The surface this binder covers, on a protein tyrosine phosphatase from Apiospora, is made mostly of loops and mixes many basic side chains with some acidic and nonpolar ones. The binder is a helical minibinder of 72 residues.

Target sequence: MARGKHSKARKPKYTPPKDTEPTQILPYLFVGPRTTTEPSVAAAAGITHIISLGCRPKNDSNDNSTRSDSNAKENKGGGVDNGQRRQMSYHHIGLKDTPHSDLSTAALLVADIIANARHRPSRRRVESEAQGGEMEEEKEGDRDADAKVLVHCIAGVSRSPAVLAYYLMRDEDMSLRDALATIMRARPAIRPNDGFLRQLRELEAGLRGKETLKEVETLPLRTKERMDLLLGLEGEKTSKS

Starting binder: SIKDELGDDLEEAAELDARVMNKYKGDPEFKKLQKQFKKIKRDFENAKDDKEFDKVFDQVEKFRLDMNRFLQ

Co-folded model of the target and the binder:
């Protein structure tokens, strides 16, 4: 009596992803497993910032891999940046993948790093009016169009999606359901642990005054069931609110 | 540290395996995943430098993705 005889003969419906390439969530925002931090891979994808959660990025650099293992320490390193002046920024943030880990501290740090990467002025210093002219720094929302941020952990399944979901809620004005759905469309494998899910619901309540995944204590183990839950395919539409 | 971070990941993976174990014990593909995890733990215990720990990180990454595929 084999387990696979019944309905367990279901085949994976996904084409095996190239887990060696960063997965785009937004034009500037990427997620993936540790493998995607390989310097040649990250450079080919145009990544400018690597945020590592609870693990170190691939150590393809030689002695220059003197990256900090603590919070928020930034090192220059790695990529092939021939002819470009911009160097890869590395950020290492501690976060254990356990239900008891405090998500909010890491999530706040990461969201600030992403926001800062996007708001760096890229003005050239071609103007010769250094003192006589006011700077035209009056444009709010000036974005660094070249910034591309990769947020990763070991497998790109729990820590980085949880932190990214917070960022999407705070800075892209998404509900928790929409944030997780957005990430999952790009990377179906994501499944934040139960403690992160609970903390994300609490963070949503604080940011938005309600919970869109109320009473969801566990994301389903099977990917199809998670997709059904997050995409709202059953009868729970956002018709009221 | 790298060793502490990796050890924590291995403990979390072991906890997830226990939940799946109750549901899928006896499944041949799950049994392969369990053997894979046992090898990872052994390689972790034997690792002596950062280069060897980096290889264990790669094994953990692959294991978590293989488990996800199994749970599709």
């Amino acid at each position: 009596m084999a387990r696979g005889k019944h309905s367990k003969a279901r085949k994976p419906k996904y084409t095996p992803p190239k887990d060696t390439e960063p997965t785009q969530i937004l034009p500037y925002l990427f997620v993936g497993p540790r493998t995607t931090t390989e310097p040649s891979v990250a450079a080919a994808a145009g990544i400018t910032h690597i945020i590592s959660l609870g693990c170190r990025p691939k150590n393809d650099s030689n002695d220059n891999s003197t990256r900090s293992d603590s919070n928020a320490k930034e090192n220059k390193g790695g990529g092939v940046d021939n002819g470009q002046r911009r160097q890869m920024s590395y950020h290492h943030i501690g976060l254990k993948d356990t239900p008891h880990s405090d998500l909010s501290t890491a999530a706040l740090l990461v969201a600030d790093i992403i926001a800062n990467a996007r708001h760096r002025p890229s003005r050239r210093r071609v103007e010769s009016e250094a003192q006589g002219g006011e700077m035209e720094e009056e444009k709010e929302g000036d974005r660094d169009a070249d910034a591309k941020v990769l947020v990763h952990c070991i497998a790109g399944v729990s820590r980085s999606p949880a932190v990214l979901a917070y960022y999407l809620m705070r800075d892209e004005d998404m509900s928790l359901r929409d944030a997780l759905a957005t990430i999952m469309r790009a990377r179906p494998a994501i499944r934040p642990n139960d403690g992160f899910l609970r903390q994300l619901r609490e963070l949503e309540a604080g940011l938005r005054g309600k919970e869109t995944l109320k009473e969801v204590e566990t994301l389903p183990l099977r990917t199809k069931e998670r997709m059904d839950l997050l995409l709202g395919l059953e009868g729970e539409k956002t018709s009221k609110s | 540290s790298i060793k502490d971070e990796l050890g924590d990941d291995l403990e979390e993976a072991a906890e997830l395996d226990a939940r799946v174990m109750n549901k899928y014990k006896g499944d041949p593909e799950f049994k392969k995943l369990q053997k894979q995890f046992k090898k990872i733990k052994r390689d972790f215990e034997n690792a002596k430098d950062d280069k060897e720990f980096d290889k264990v990180f790669d094994q953990v990454e692959k294991f978590r993705l293989d488990m996800n595929r199994f749970l599709q």

The structures and binding effects described here, however believable, are computed rather than measured. All mutations are in the binder. Each mutant is built on and compared with the reference, the best design so far, which is initially the starting binder.

Problem: What does F57M, in helix 3, do?

Solution: Predicted affinity increases greatly, and this mutant becomes the reference. Phe57 lies against the target's Arg34, Cys55 and Ile154; methionine keeps Arg34 and Ile154, while binder Asp54 gains a salt bridge to target Arg56. A flexible chain may fit here better than a rigid ring.

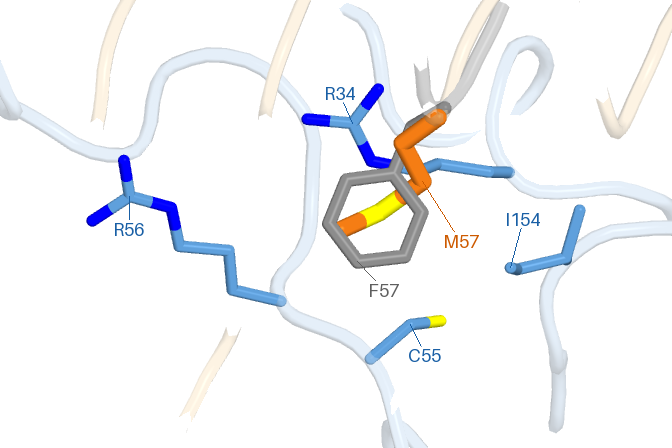
F57M beside target Arg34, Cys55, Arg56 and Ile154, with the old side chain gray, the new one orange and the target's residues blue. Throughout, dashed lines are the polar contacts of just the one model drawn; the text counts only contacts that most of the models share.

Problem: How does E61F, also in helix 3, fare?

Solution: Predicted binding is sharply reduced. Glu61 touches the target's Pro33, Arg34, Thr35 and Ile154 and hydrogen-bonds to the Thr35 backbone. Phenylalanine reaches only Pro33 and Ala155, and its ring cannot replace that bond.

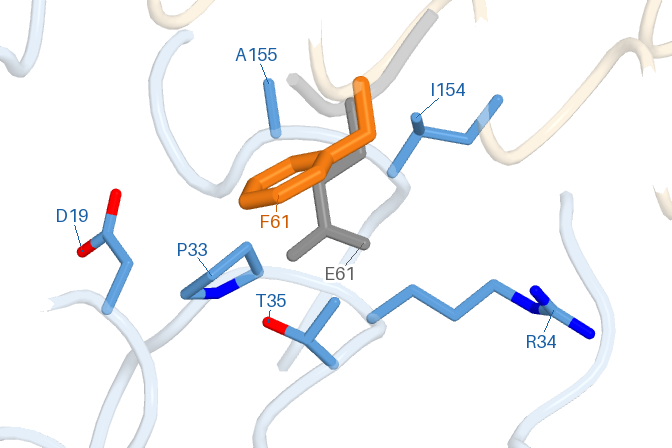
E61F with target Pro33, Arg34, Thr35, Ile154 and Ala155.

Problem: What if E61F is combined with L65H, one turn along?

Solution: The modelled interaction gets much weaker. Glu61's hydrogen bonding is removed, along with the leucine that rests on target Asp19. The mutant cannot be placed reliably, so its contacts are unknown. E61F is costly alone, leaving the histidine's effect unclear.

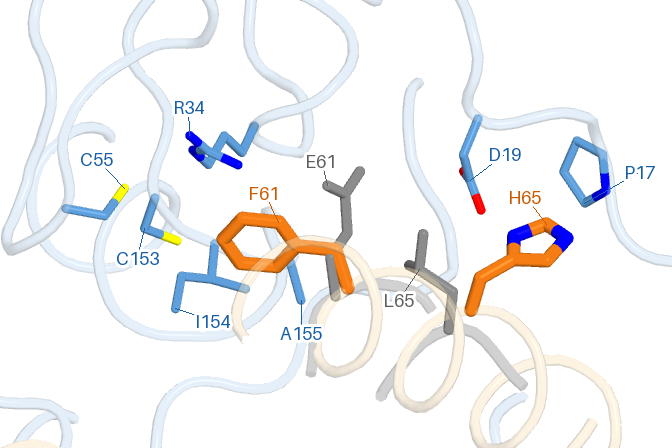
The E61F, L65H mutant laid onto the earlier design's pose, near target Asp19, Arg34 and Ile154.

Problem: What happens with L65I?

Solution: Predicted affinity falls steeply. Both isomers touch target Asp19, but the backbone hydrogen bond between binder Leu71 and target Thr223 disappears. Isoleucine branches close to the backbone and may shift the end of helix 3.

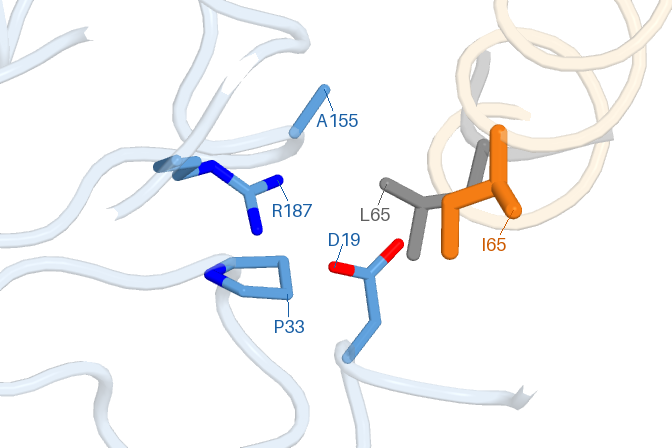
L65I with target Asp19, Pro33, Ala155 and Arg187.

Problem: How do D8Q in helix 1 and F70W in helix 3 act together?

Solution: Predicted binding is greatly reduced. Glutamine stays against target Lys96 but loses aspartate's salt bridge. Phe70 grazes target Pro12, whereas tryptophan finds no lasting contact, and binder Leu71 loses its backbone bond. Either mutation could be responsible.

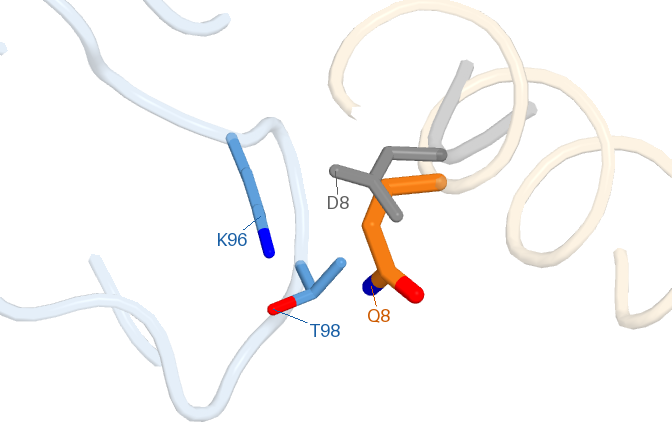
D8Q with target Lys96 and Thr98.

Problem: What is the effect of E5V, in helix 1?

Solution: Predicted affinity decreases greatly. Glu5 sits against target Gly54 and hydrogen-bonds to target His92, which a short, nonpolar valine side chain cannot do. The mutant's placement is too uncertain to assign new contacts.

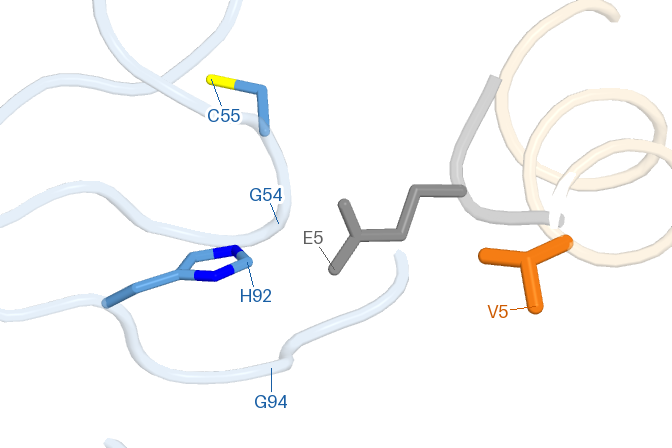
The E5V mutant laid onto the earlier design's pose, near target Gly54, Cys55 and His92.

Problem: What follows from R64L, in helix 3?

Solution: Predicted binding is improved, making this mutant the reference. Leucine keeps arginine's contact with target Ala155 but gives up its salt bridge to target Asp97. Binder Glu61 gains a hydrogen bond to the target's Arg34 backbone, while binder Asp54 loses its bridge to Arg56. A compact nonpolar group plausibly suits this spot, especially as Arg64 lies near the target's positive Arg159 in the starting design.

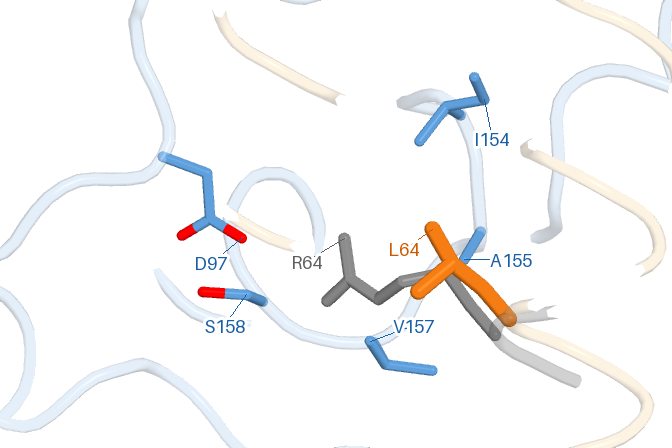
R64L with target Asp97, Ile154, Ala155 and Val157.

Problem: What comes of pairing D9M in helix 1 with Q72L at the C-terminus?

Solution: The modelled interaction gets far weaker. Methionine still touches target Ile154 but forfeits Asp9's salt bridge to target Arg159. Binder Glu5 loses target Gly54 and His92, and binder Asp8 loses Lys96. Leu72 adds the target's Pro16 and Thr223 to its Tyr14 contact, and binder Glu61 gains a bridge to Arg34. A loosened helix 1 may outweigh these gains, though neither mutation is tested alone.

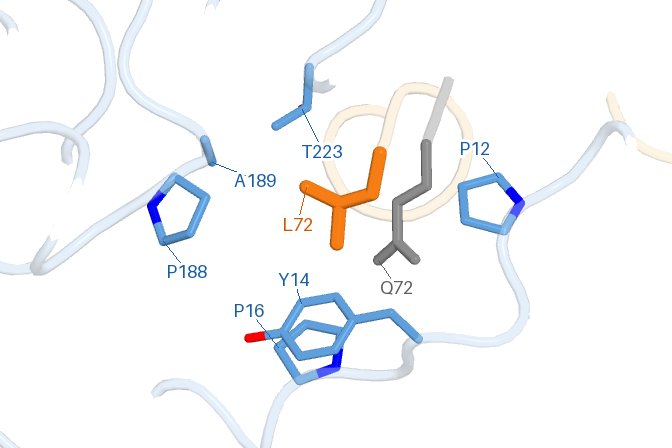
Q72L with target Tyr14, Pro16 and Thr223.

Problem: How does R19Y, in helix 1, compare?

Solution: Predicted affinity falls. Tyrosine removes a like-charge approach to target Arg191 and lies against target Leu221, and binder Leu65 gains target Ala155. These changes look favorable, but binder Leu71 loses its backbone bond to Thr223, which may matter more.

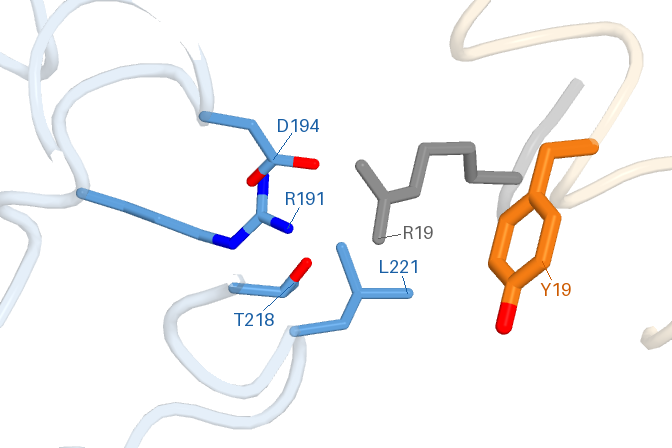
R19Y with target Arg191, Asp194 and Leu221.

Problem: What does the charge reversal E5K do?

Solution: Predicted binding is strongly reduced. Lysine only brushes target Gly54, and the hydrogen bond to target His92 is gone. Taken with E5V, this suggests the site favors an acidic hydrogen-bond acceptor.

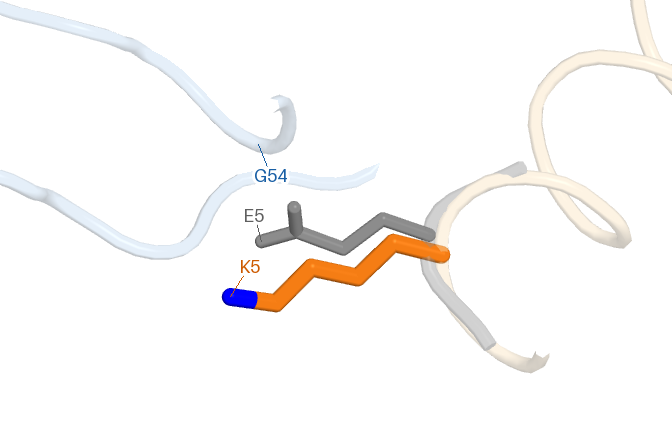
E5K near target Gly54, with the old binder laid onto the new pose.

Problem: What about I2V, near the N-terminus?

Solution: Predicted binding is essentially unchanged, and the reference stays. Valine rests on target Arg56 as isoleucine does, so the extra carbon seems dispensable. Binder Asp54 regains its bridge to Arg56 without evident benefit.

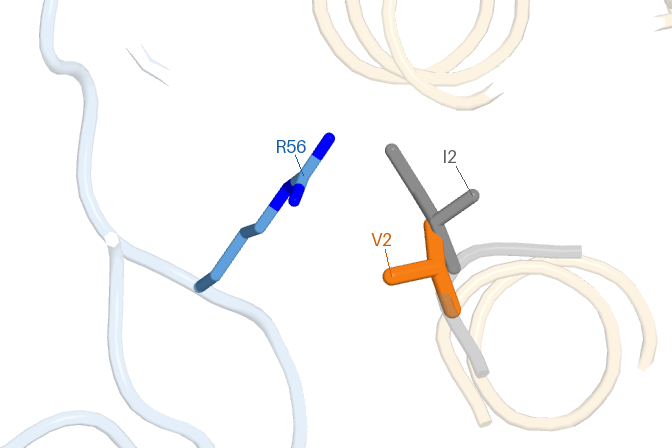
I2V with target Arg56.

Problem: How does D8Q behave alone?

Solution: Predicted affinity holds about steady, and the mutation is not kept. Both side chains touch target Lys96, and in this reference Asp8 has no salt bridge to lose. That casts suspicion on F70W in the earlier pair, although the reference has since changed.

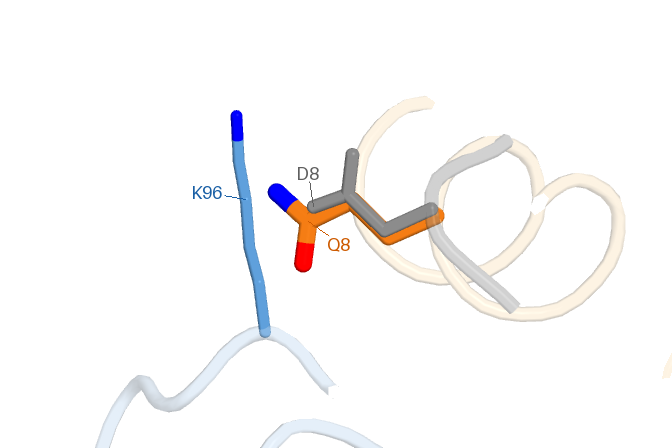
D8Q with target Lys96.

Problem: What results from Y24M in helix 1 plus N68D in helix 3?

Solution: Predicted affinity decreases sharply. Tyr24 hydrogen-bonds to target Arg222, which methionine scarcely reaches. Asp68 keeps asparagine's contact with target Ala189 and adds a salt bridge to target Arg226, but binder Glu61 loses its bond to the Arg34 backbone. The lost hydrogen bonds may explain the drop; the two mutations' shares are unknown.

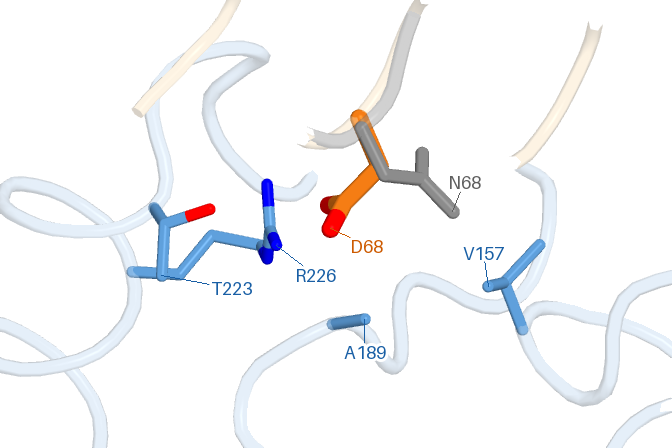
N68D with target Ala189, Thr223 and Arg226.

Problem: What do two asparagines, E61N and Q72N, bring?

Solution: The modelled interaction gets much weaker. The shorter Asn61 keeps target Pro33 and Ile154 but loses Arg34 and Thr35, including both backbone bonds. Asn72 trades target Tyr14 for a hydrogen bond to Thr223, while binder Leu71 loses its own, and binder Lys23 nears the like-charged target Arg222. The result fits a need for glutamate at 61 without isolating it.

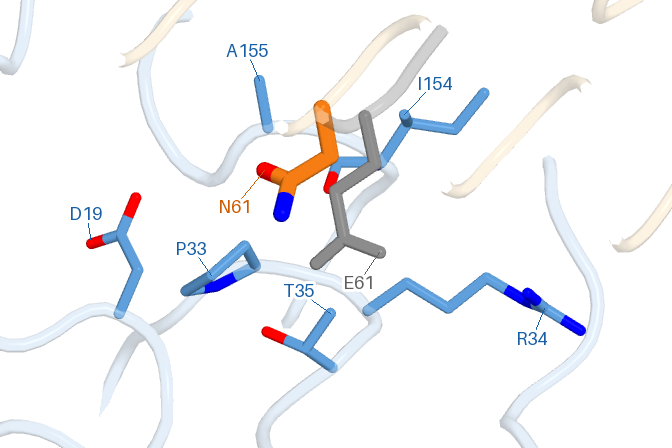
E61N with target Pro33, Arg34, Thr35 and Ile154.

Problem: What is the effect of D9E with K23E, both in helix 1?

Solution: Predicted affinity rises, and the reference takes on both mutations. Glu9 preserves the contact with target Ile154 and the bridge to target Arg159. Binder Glu5 moves from the target's Gly54 and His92 to Cys55 and Arg56, forming a backbone hydrogen bond and a salt bridge with the latter. Neither residue at 23 makes steady contact, though a negative charge may suit this basic surface. Either mutation could supply the gain.

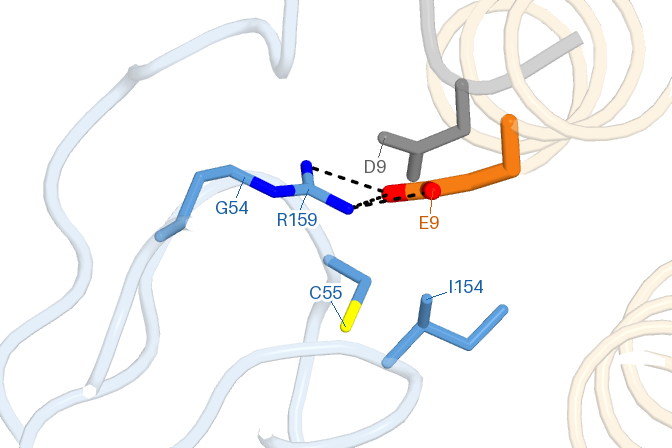
D9E with target Gly54, Cys55, Ile154 and Arg159.

Problem: How does R69K, in helix 3, turn out?

Solution: Predicted binding is about the same, so the reference is retained. Arg69 touches target Tyr14 and forms a salt bridge with target Asp19, while lysine holds neither. The contacts do not explain why this costs so little.

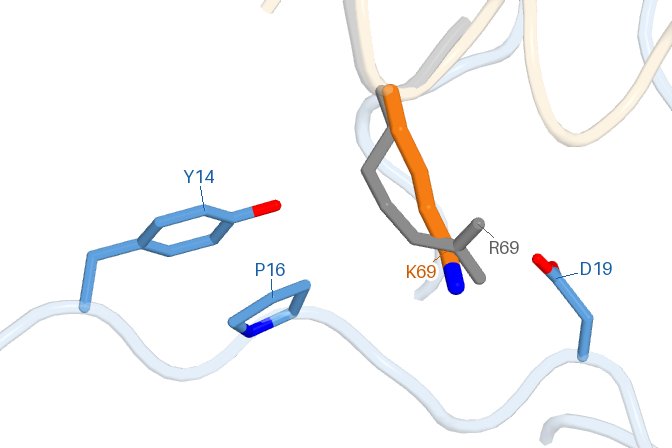
R69K with target Tyr14, Pro16 and Asp19.

Problem: What does L71R, at the end of helix 3, do?

Solution: Predicted affinity decreases. Arginine touches target Leu221 but brings positive charge near target Arg191, and the backbone bond to Thr223 is lost; both probably hurt. Binder Arg19 moves away from Arg191 and Leu221, binder Glu61 loses its bond to the Arg34 backbone, and binder Glu5 regains target His92.

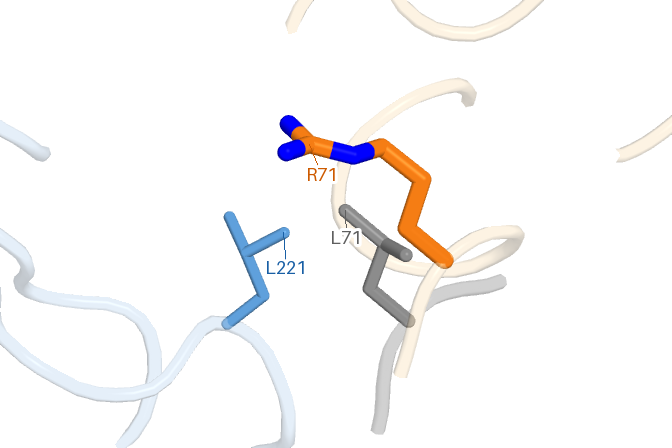
L71R with target Leu221.

The best design overall carries F57M, R64L, D9E and K23E. Its predicted binding is greatly improved over the start, and its interface is modelled with confidence.

Final binder: SIKDELGDELEEAAELDARVMNEYKGDPEFKKLQKQFKKIKRDFENAKDDKEFDKVMDQVEKFLLDMNRFLQ

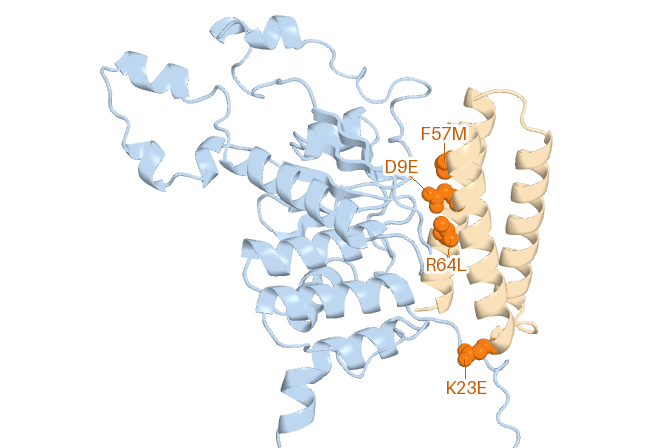
The final complex, with the target pale blue, the binder pale orange and the side chains that differ from the start as orange spheres.

The predictions favor a binder that combines acidic anchors with modest nonpolar side chains. In helix 1, they favor glutamate at 5, by the target's Cys55 and Arg56, and an acid at 9, facing its Arg159. In helix 3, they favor methionine at 57 against the target's Ile154, leucine at 64 and 65 against its Ala155, and glutamate at 61 to bond with its Arg34 and Thr35 backbone. Binder Asp54 and Asp58 also pair with target Arg34, and Tyr24 may be worth keeping, though none is tested alone. Binder positions 2, 8 and 69 tolerate the conservative swaps tried.

The models argue against valine or lysine at binder position 5, phenylalanine at 61, isoleucine at 65, tyrosine at 19 and arginine at 71. They also favor preserving the backbone hydrogen bond from binder Leu71 to target Thr223: every mutant seen to lose it has lower predicted affinity, even when it gains other contacts.